# Fitting a nanobody to L-rhamnose mutarotase

How can a binder cover exposed aromatic rings and small nonpolar side chains without mismatching the charges beside them? That is the problem posed by a mostly helical site on L-rhamnose mutarotase from Sphingopyxis. Burying nonpolar surface is generally favorable, but a polar group stripped of water needs a new partner.

The target sequence is: MRARAVYLLDLRDADLAQEYADWHRPGRVPPAVLSDIRTAGIVGMEIFHSGNRLAMVVETREDGNLNCLRPGPETRAWEACMDAYQQPLSGAPMAVKWQPTNCIFNLSDHEN

The starting nanobody is: EVQLVESGGGLVQAGGSLRLSCVASGIIVNSEIMAWYRQPPGNERDWVATIARKVTSYADSVKGRFTVSRDNAKNTLYLQMNSLEPEDTATYYCWDIQRDIWGQGTLVTVSS

Folding the sequences together gives this model.
């Protein structure tokens, strides 16, 4: 069974959005980062932005818990770079980067 | 063929300064995410600094003392190291994170 989760994060400024997106284009993400994502049981990952707000949709083979990611050295280096573009949501706990969300409506729950 | 060649290491007195260079061929430094790492004697490689187009980031242990930069005309990455301390003693490497290509390293020794 696959689980889906949505996470939020901000860019420090909306003018960083194009460059941030450019680093995520095909061929630009280090192969080791992609391997770490897949090893964590992630089978789908999309990042969207509007202005400075990012939304990441994650699909896993297990529950949708991003905490299963175990980064290697390349992924830690990549994340350190991405961190310079990003900032936590206002009010987020210090240790939390990608803020988890709660699903409050699913149309499938209302089908007969 | 992509190659990265570090230079500028040597013996320096505590409180002194050095500038390391990483000359690249086969890539354009400004089009890559580049990093500096260091390996203290008998220890693992530690992240020092990362540079992408609009952003730089630094390990807490070097913030305010080290500055990463690049010279696009020479296709060269730099690490300016000021206020050096004995714990900065290490072999310093430049790294193209996206391609997973390392230089050979340059040794920095800081004496008290």
């Amino acid at each position: 069974m696959r689980a889906r989760a949505v996470y939020l994060l901000d860019l420090r400024d909306a003018d960083l959005a194009q460059e941030y997106a450019d680093w995520h284009r095909p061929g630009r993400v280090p192969p080791a980062v992609l391997s770490d994502i897949r090893t964590a049981g992630i089978v789908g990952m999309e990042i969207f932005h509007s202005g400075n707000r990012l939304a990441m949709v994650v699909e896993t083979r297990e529950d949708g818990n991003l905490n299963c990611l175990r980064p290697g050295p390349e992924t830690r280096a990549w994340e350190a770079c991405m961190d310079a573009y990003q900032q936590p949501l206002s009010g987020a706990p210090m240790a939390v980067k990608w803020q988890p969300t709660n699903c409050i409506f699913n149309l499938s729950d209302h089908e007969n | 063929e992509v190659q990265l060649v570090e230079s500028g290491g040597g013996l320096v007195q505590a409180g002194g300064s050095l500038r390391l260079s990483c000359v690249a061929s086969g890539i354009i430094v400004n089009s890559e995410i580049m990093a500096w790492y260091r390996q203290p004697p008998g220890n693992e490689r530690d992240w020092v600094a990362t540079i992408a187009r609009k952003v730089t980031s630094y390990a807490d242990s070097v913030k305010g003392r080290f500055t990463v930069s690049r010279d696009n005309a020479k296709n060269t990455l730099y690490l300016q190291m000021n206020s050096l301390e004995p714990e900065d003693t290490a072999t310093y490497y430049c790294w193209d994170i996206q391609r997973d290509i390392w230089g050979q390293g340059t040794l920095v020794t800081v004496s008290s």

Every structure and every verdict on binding here comes from computation, not measurement. Numbering is sequential along each chain, with no antibody scheme applied. Each trial makes substitutions in the template, the best design so far. Substituted residues always belong to the nanobody, whose binding loops are CDR1, CDR2 and CDR3.

## Arg53Lys and Ser57Gly

In CDR2, Arg53 packs against target Glu19 and Trp23, near the like-charged Arg28, while Ser57 hydrogen-bonds to the backbone of target Ala80. Is this pair predicted to enhance affinity, reduce it or be neutral?

It reduces predicted affinity, so the template stays. Lys53 holds target Glu19 but loses Trp23, and Gly57 makes no lasting contact. Either loss could be responsible.

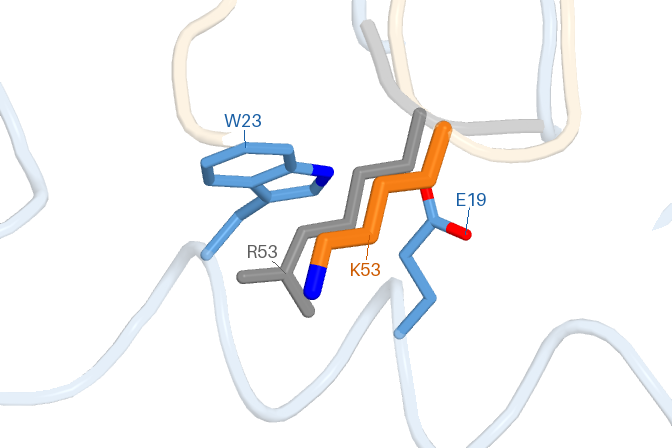
Arg53Lys beside target Glu19 and Trp23, with the old side chain gray, the new one orange and target residues blue. These views use one predicted model apiece and draw its polar contacts as dashes; some don't hold up in repeat predictions, and the text doesn't count them.

## Ser31Asp and Ile97Leu

Ser31 in CDR1 grazes target Trp23, and Ile97 in CDR3 rests on target Ala77. Does this pair leave predicted binding unchanged?

No, predicted binding goes up, and both substitutions enter the template. Asp31 makes a backbone hydrogen bond to target Arg28, while Leu97 reaches target Pro30, Glu74, Ala77 and Trp78. Leucine branches farther from the backbone than isoleucine and may fill this hollow better, though the credit cannot be divided.

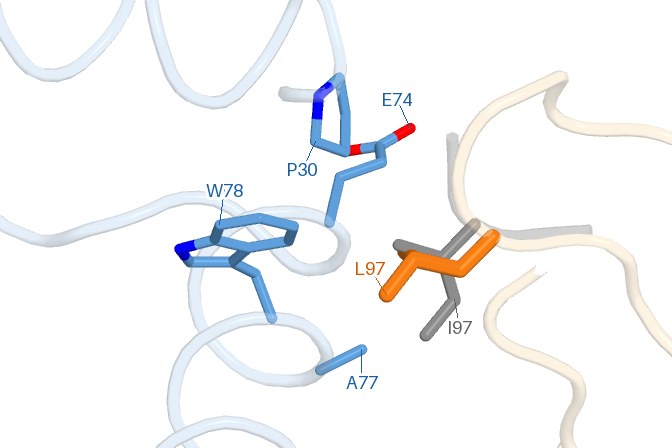
Ile97Leu among target Pro30, Glu74, Ala77 and Trp78.

## Thr50Ile and Leu97Tyr

Thr50 in CDR2 touches target Cys81, and Leu97 occupies the hollow beside target Trp78. Is this variant a stronger predicted binder than the template?

No, it is predicted to be far weaker and is dropped. Ile50 adds target Ala77, and Tyr97 hydrogen-bonds to the backbone of target Glu74 and Trp78. However, nanobody Ala52 loses its backbone hydrogen bond to target Tyr85, and nanobody Trp95 leaves Ala77. The added bulk may displace neighboring contacts.

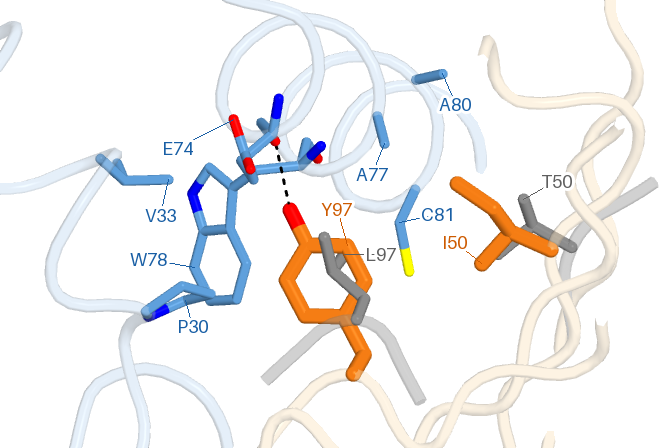
Leu97Tyr and Thr50Ile near target Pro30, Glu74, Ala77, Trp78 and Cys81.

## Ile33Val and Leu97Thr

Ile33 in CDR1 lies against target Trp23, Trp78 and Cys81, while Leu97 spans target Pro30, Glu74, Ala77 and Trp78. Do the models class this pair as affinity-enhancing, affinity-reducing or neutral?

They class it as strongly affinity-reducing, and the template stands. Val33 keeps the same partners, but Thr97 only brushes target Pro30 and Trp78. Short, polar threonine probably leaves the hollow underfilled, although the smaller valine may also contribute.

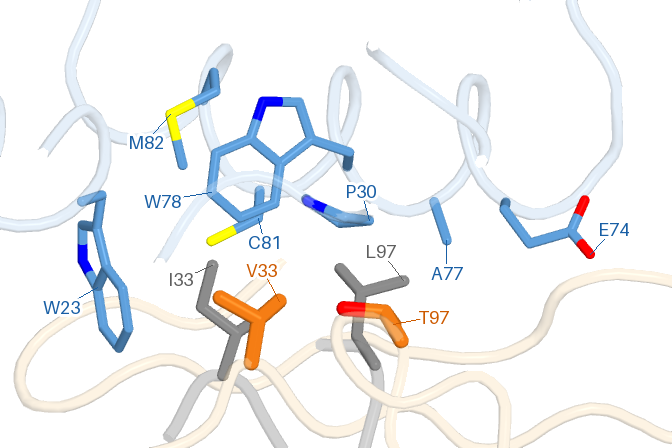
Ile33Val and Leu97Thr near target Trp23, Pro30, Trp78 and Cys81.

## Val55Ile and Gln98Trp

Val55 in CDR2 sits on target Ala84 and Tyr85. Gln98 in CDR3 touches target Trp23 and Pro30 and hydrogen-bonds to the backbone of Arg28. Is binding expected to stay the same?

No, predicted binding falls sharply, and neither substitution is kept. Ile55 adds target Leu16, while Trp98 bonds to the backbone of target Gly27 and Arg28 and lies on Pro30 and Pro31. Yet nanobody Lys54 loses target Asp15 and Leu16, and Leu97 loses target Glu74. The large ring may shift the whole binder.

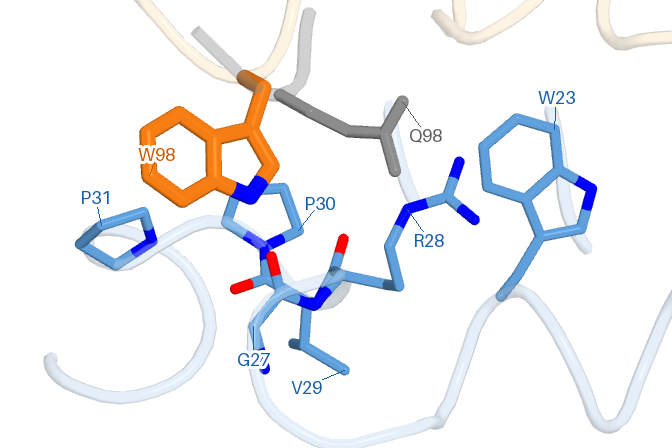
Gln98Trp beside target Trp23 and the loop from Gly27 to Pro31.

## Glu32Gln and Asp100Asn

Glu32 in CDR1 skims target Trp23, and Asp100 in CDR3 lies near target Glu74. Is this variant predicted to bind more strongly than the template?

Yes, it is stronger in the prediction and becomes the template. Gln32 remains peripheral, but Asn100 packs against target Glu74 and hydrogen-bonds to it. Replacing a repelling carboxylate with a similarly sized hydrogen-bond donor is the likely explanation, though the two substitutions are not tested apart.

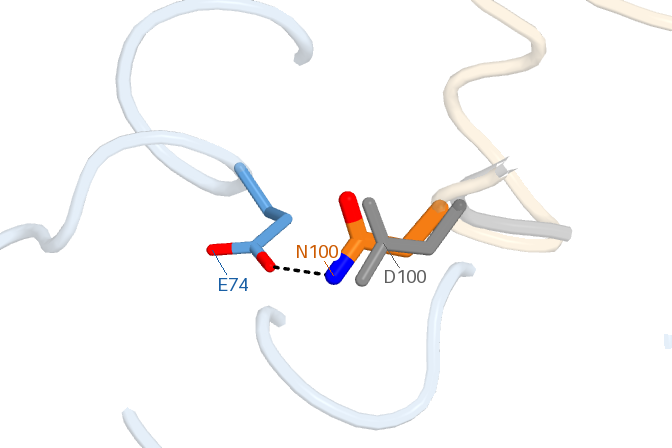
Asp100Asn beside target Glu74.

## Lys54Ser, Val55Ile and Ser57Ile

In CDR2, Lys54 contacts target Leu16 and makes backbone hydrogen bonds with Asp15 and Glu19. Val55 covers target Ala84 and Tyr85, and Ser57 now hardly meets target Ala80. Do these substitutions raise, lower or preserve predicted affinity?

They raise it, and all three are carried forward. Ser54 gives up target Asp15 and Leu16 but bonds to Glu19 through both backbone and side chain. Ile55 keeps valine's partners, and Ile57 packs on target Ala80. Better polar pairing and nonpolar cover may outweigh losses elsewhere, including the bond from nanobody Asp31 to target Arg28.

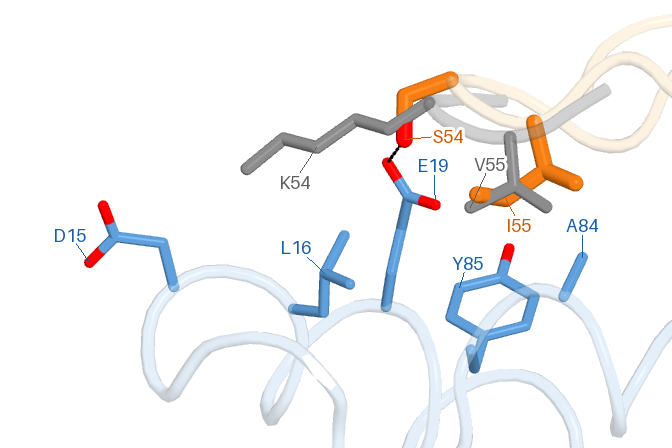
Val55Ile and Lys54Ser near target Asp15, Leu16, Glu19, Ala84 and Tyr85.

## Ile57Leu and Leu97Val

Ile57 rests on target Ala80, and Leu97 fills the hollow between target Pro30 and Ala77. Does this pair leave modelled binding unchanged?

No, modelled binding goes down, and the template is retained. Leu57 adds target Cys81, but Val97 no longer reaches target Pro30 or Trp78. Nanobody Ala52 also loses its bond to target Tyr85. Like isoleucine and threonine, valine branches close to the backbone, which may limit its reach here.

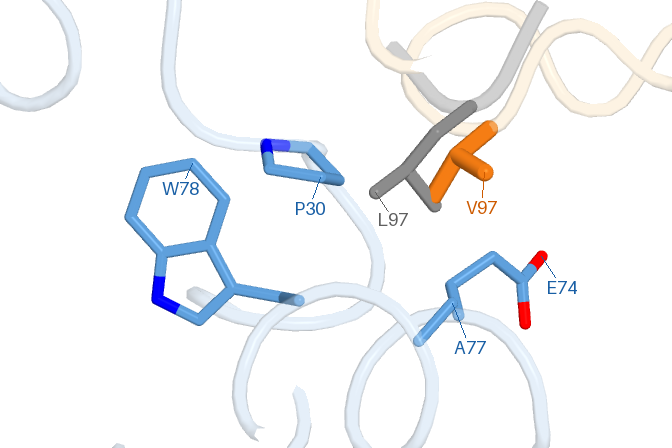
Leu97Val among target Pro30, Glu74, Ala77 and Trp78.

## Asn30Ile and Gln32Phe

Asn30 and Gln32, both in CDR1, make only glancing contact with target Trp23. Is this variant a stronger predicted binder than the template?

No, it is predicted to be about equivalent and is not adopted. Ile30 and Phe32 still only graze target Trp23. Nonpolar side chains presumably offer little where they have nothing to bury.

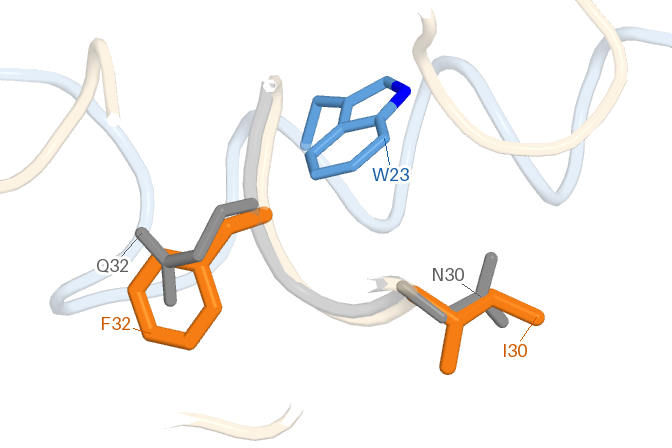
Gln32Phe and Asn30Ile near target Trp23.

## Ile57Phe and Gln98Leu

Ile57 touches target Ala80, while Gln98 packs against target Arg28 and Pro30 and bonds to the Arg28 backbone. Is this pair predicted to be affinity-enhancing, affinity-reducing or neutral?

It is roughly neutral in the prediction, so the template stays. Phe57 spreads over target Ala80, Cys81 and Ala84, as nanobody Ile55 loses Ala84. Leu98 lacks the hydrogen bond but lies along target Arg28, Val29 and Pro30. New packing may offset the losses, which suggests that this bond is replaceable.

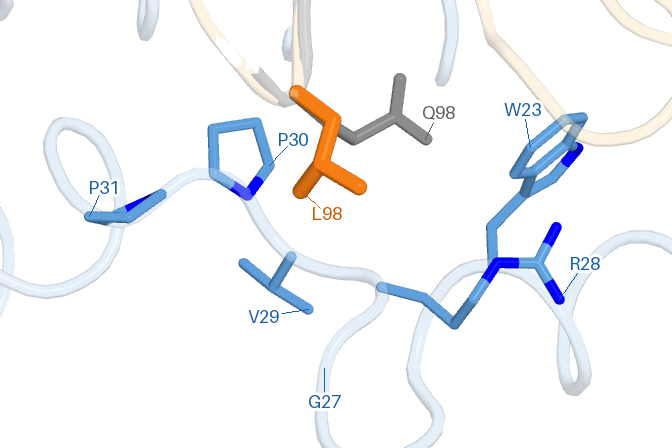
Gln98Leu beside target Trp23 and the loop from Gly27 to Pro31.

## Ala52Ser, Ile55Gln and Gln98Tyr

Ala52 in CDR2 touches target Trp23 and makes a backbone hydrogen bond to Tyr85. Ile55 covers target Ala84 and Tyr85, and Gln98 holds the target's Arg28 loop. Is predicted binding unaffected by these substitutions?

No, predicted binding drops steeply, and the variant is discarded. Ser52 and Gln55 keep the same partners, and Tyr98 stretches from target Gly27 to Pro31. Meanwhile nanobody Arg53 leaves target Trp23, and Ile57 slides off target Ala80 onto Cys81 and Ala84. The ring may disturb the fit, or the new polar groups may be costly to bury.

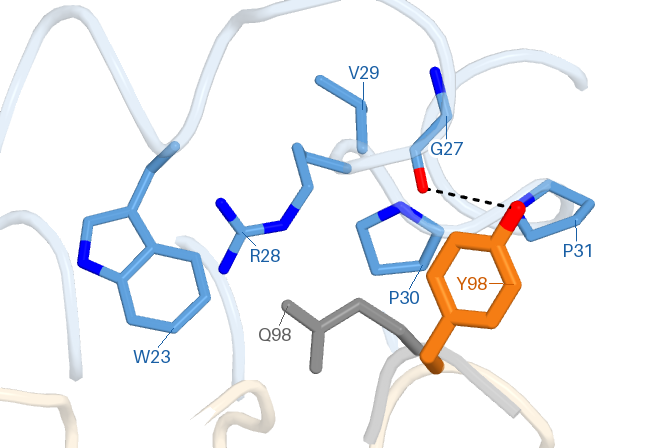
Gln98Tyr beside target Trp23 and the loop from Gly27 to Pro31.

## Arg53Lys and Ile55Trp

In this template, Arg53 packs against target Glu19 and Trp23 and forms a salt bridge with Asp22. Ile55 lies on target Ala84 and Tyr85. Is the variant expected to bind more strongly?

No, it is expected to be much weaker, and the template holds. Lys53 scarcely reaches target Glu19 or Trp23 and loses the salt bridge. Trp55 adds target Cys81 and a hydrogen bond to Tyr85, but nanobody Ala52 loses both target Trp23 and its Tyr85 bond. Lysine lacks arginine's flat, far-reaching tip, and tryptophan may crowd the loop.

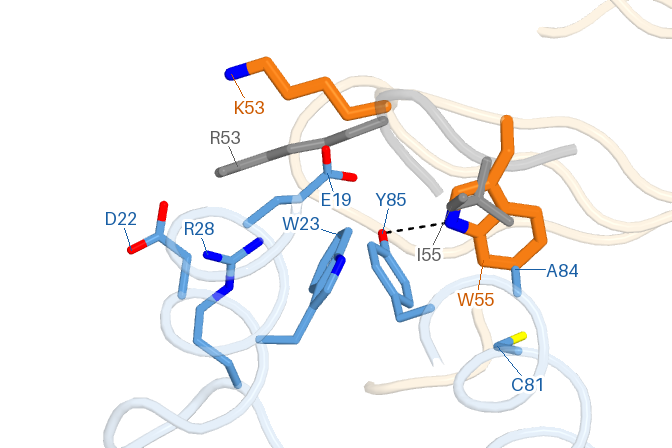
Ile55Trp and Arg53Lys near target Glu19, Asp22, Trp23, Cys81, Ala84 and Tyr85.

## Ser54Asn and Gln98Ala

Ser54 hydrogen-bonds to target Glu19, and Gln98 engages target Arg28 and Pro30. Does this pair enhance, reduce or preserve computed affinity?

It greatly reduces computed affinity and is not kept. Asn54 is nearly out of contact with target Glu19, and Ala98 retains only target Pro30. Two separate anchors loosen with no packing to replace them, which probably explains the size of the fall.

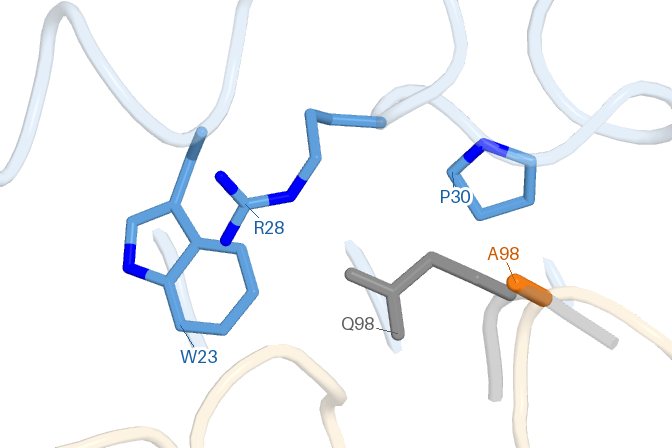
Gln98Ala near target Trp23, Arg28 and Pro30.

## Arg53His, Ile55Pro and Leu97Tyr

Arg53 meets target Glu19, Asp22 and Trp23, Ile55 covers target Ala84 and Tyr85, and Leu97 sits beside target Trp78. Do these substitutions leave predicted binding unchanged?

No, predicted binding is far lower, and the template remains. The variant cannot be placed reliably on the target, so there are no contacts to explain the result. In general, histidine is shorter than arginine and usually uncharged, proline constrains a loop, and tyrosine needs more room than leucine.

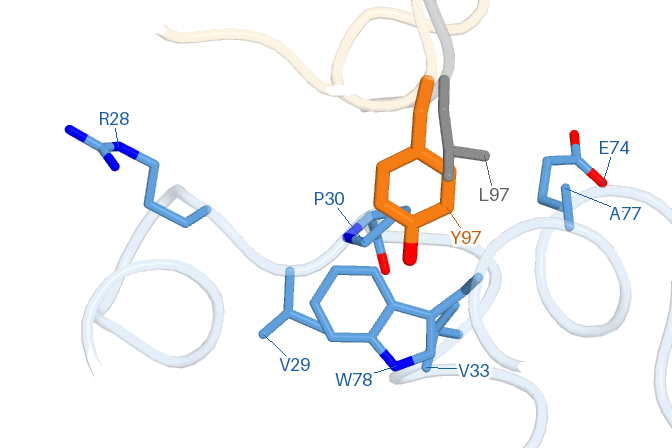
Leu97Tyr, with the variant laid onto the template's pose, near target Pro30, Glu74, Ala77 and Trp78.

## Ile55Val and Gln98Phe

Ile55 contacts target Ala84 and Tyr85, and Gln98 bonds to the backbone of target Arg28. Is this variant a stronger predicted binder than the template?

No, it is predicted to be weaker and is set aside. Val55 keeps the same partners. Phe98 runs along target Gly27 to Pro31 without a hydrogen bond. Every variant with an aromatic residue at position 98 has fared worse, suggesting that a rigid ring suits this loop poorly despite its broad contact.

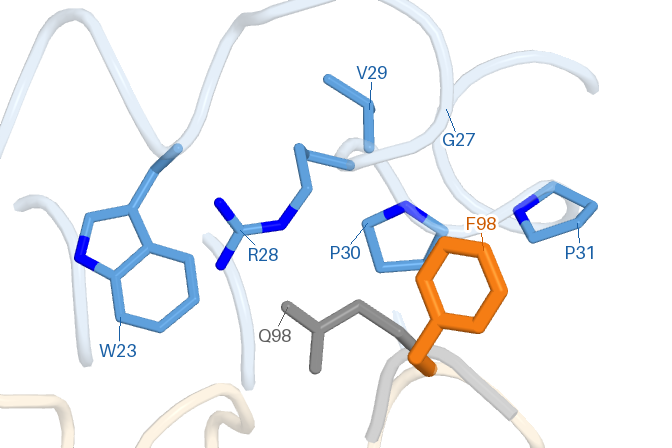
Gln98Phe beside target Trp23 and the loop from Gly27 to Pro31.

## Gln32His and Ile55Val

Gln32 brushes target Trp23, and Ile55 rests on target Ala84 and Tyr85. Do the models class this pair as affinity-enhancing, affinity-reducing or neutral?

They class it as about neutral, and the template is kept. His32 stays peripheral, Val55 retains both partners, and nanobody Asp31 gains a salt bridge to target Arg28 with no clear benefit. Valine seems tolerated here, which points to Phe98 as the likelier cause of the previous decline.

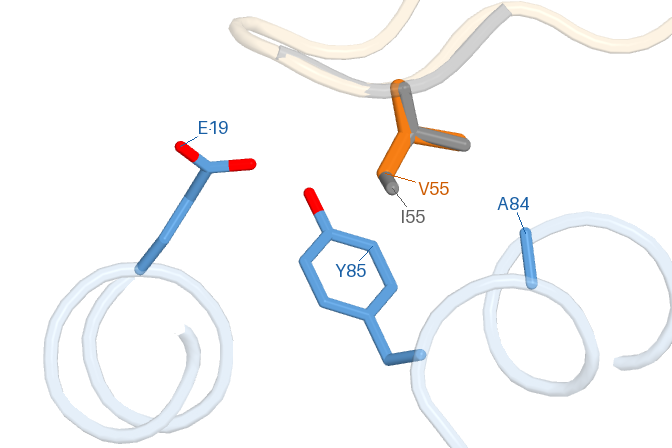
Ile55Val near target Glu19, Ala84 and Tyr85.

## What this target wants from a binder

The best design carries Ser31Asp, Glu32Gln, Lys54Ser, Val55Ile, Ser57Ile, Ile97Leu and Asp100Asn. It is predicted to bind far better than the starting nanobody, with a confidently modelled interface.

Its sequence is: EVQLVESGGGLVQAGGSLRLSCVASGIIVNDQIMAWYRQPPGNERDWVATIARSITIYADSVKGRFTVSRDNAKNTLYLQMNSLEPEDTATYYCWDLQRNIWGQGTLVTVSS

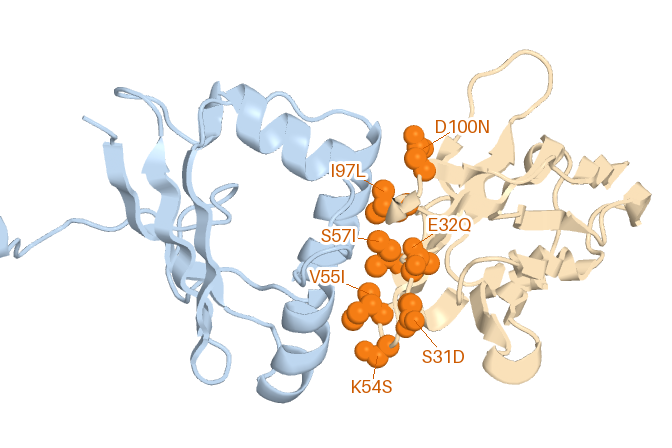
The whole final complex, with the target pale blue, the binder pale orange and side chains that differ from the start as orange spheres.

The predictions favor a close-fitting nonpolar center, although every substitution was tested in combination. Nanobody Ile33 covers target Trp23, Trp78 and Cys81, and Trp95 lies on target Glu74 and Ala77. Position 97 does best with leucine, which reaches both target Pro30 and Trp78. In CDR2, small Ala52 fits by target Trp23 and Tyr85, isoleucine or valine at 55 covers target Ala84 and Tyr85, and isoleucine at 57 covers target Ala80.

Around that center, the predictions favor matched polar partners: nanobody Arg53 for target Asp22 and the nearby Trp23 ring, Ser54 for target Glu19, and neutral Asn100 for target Glu74. Position 98 suits glutamine against the target's Arg28 loop, with leucine apparently tolerated. Positions 30 and 32 seem to offer little.

The predictions disfavor designs with an acid facing target Glu74, a replacement for nanobody Arg53, too short a side chain at 97 or 98, or an aromatic ring at 55, 97 or 98. On this surface, touching more target residues does not by itself improve predicted binding.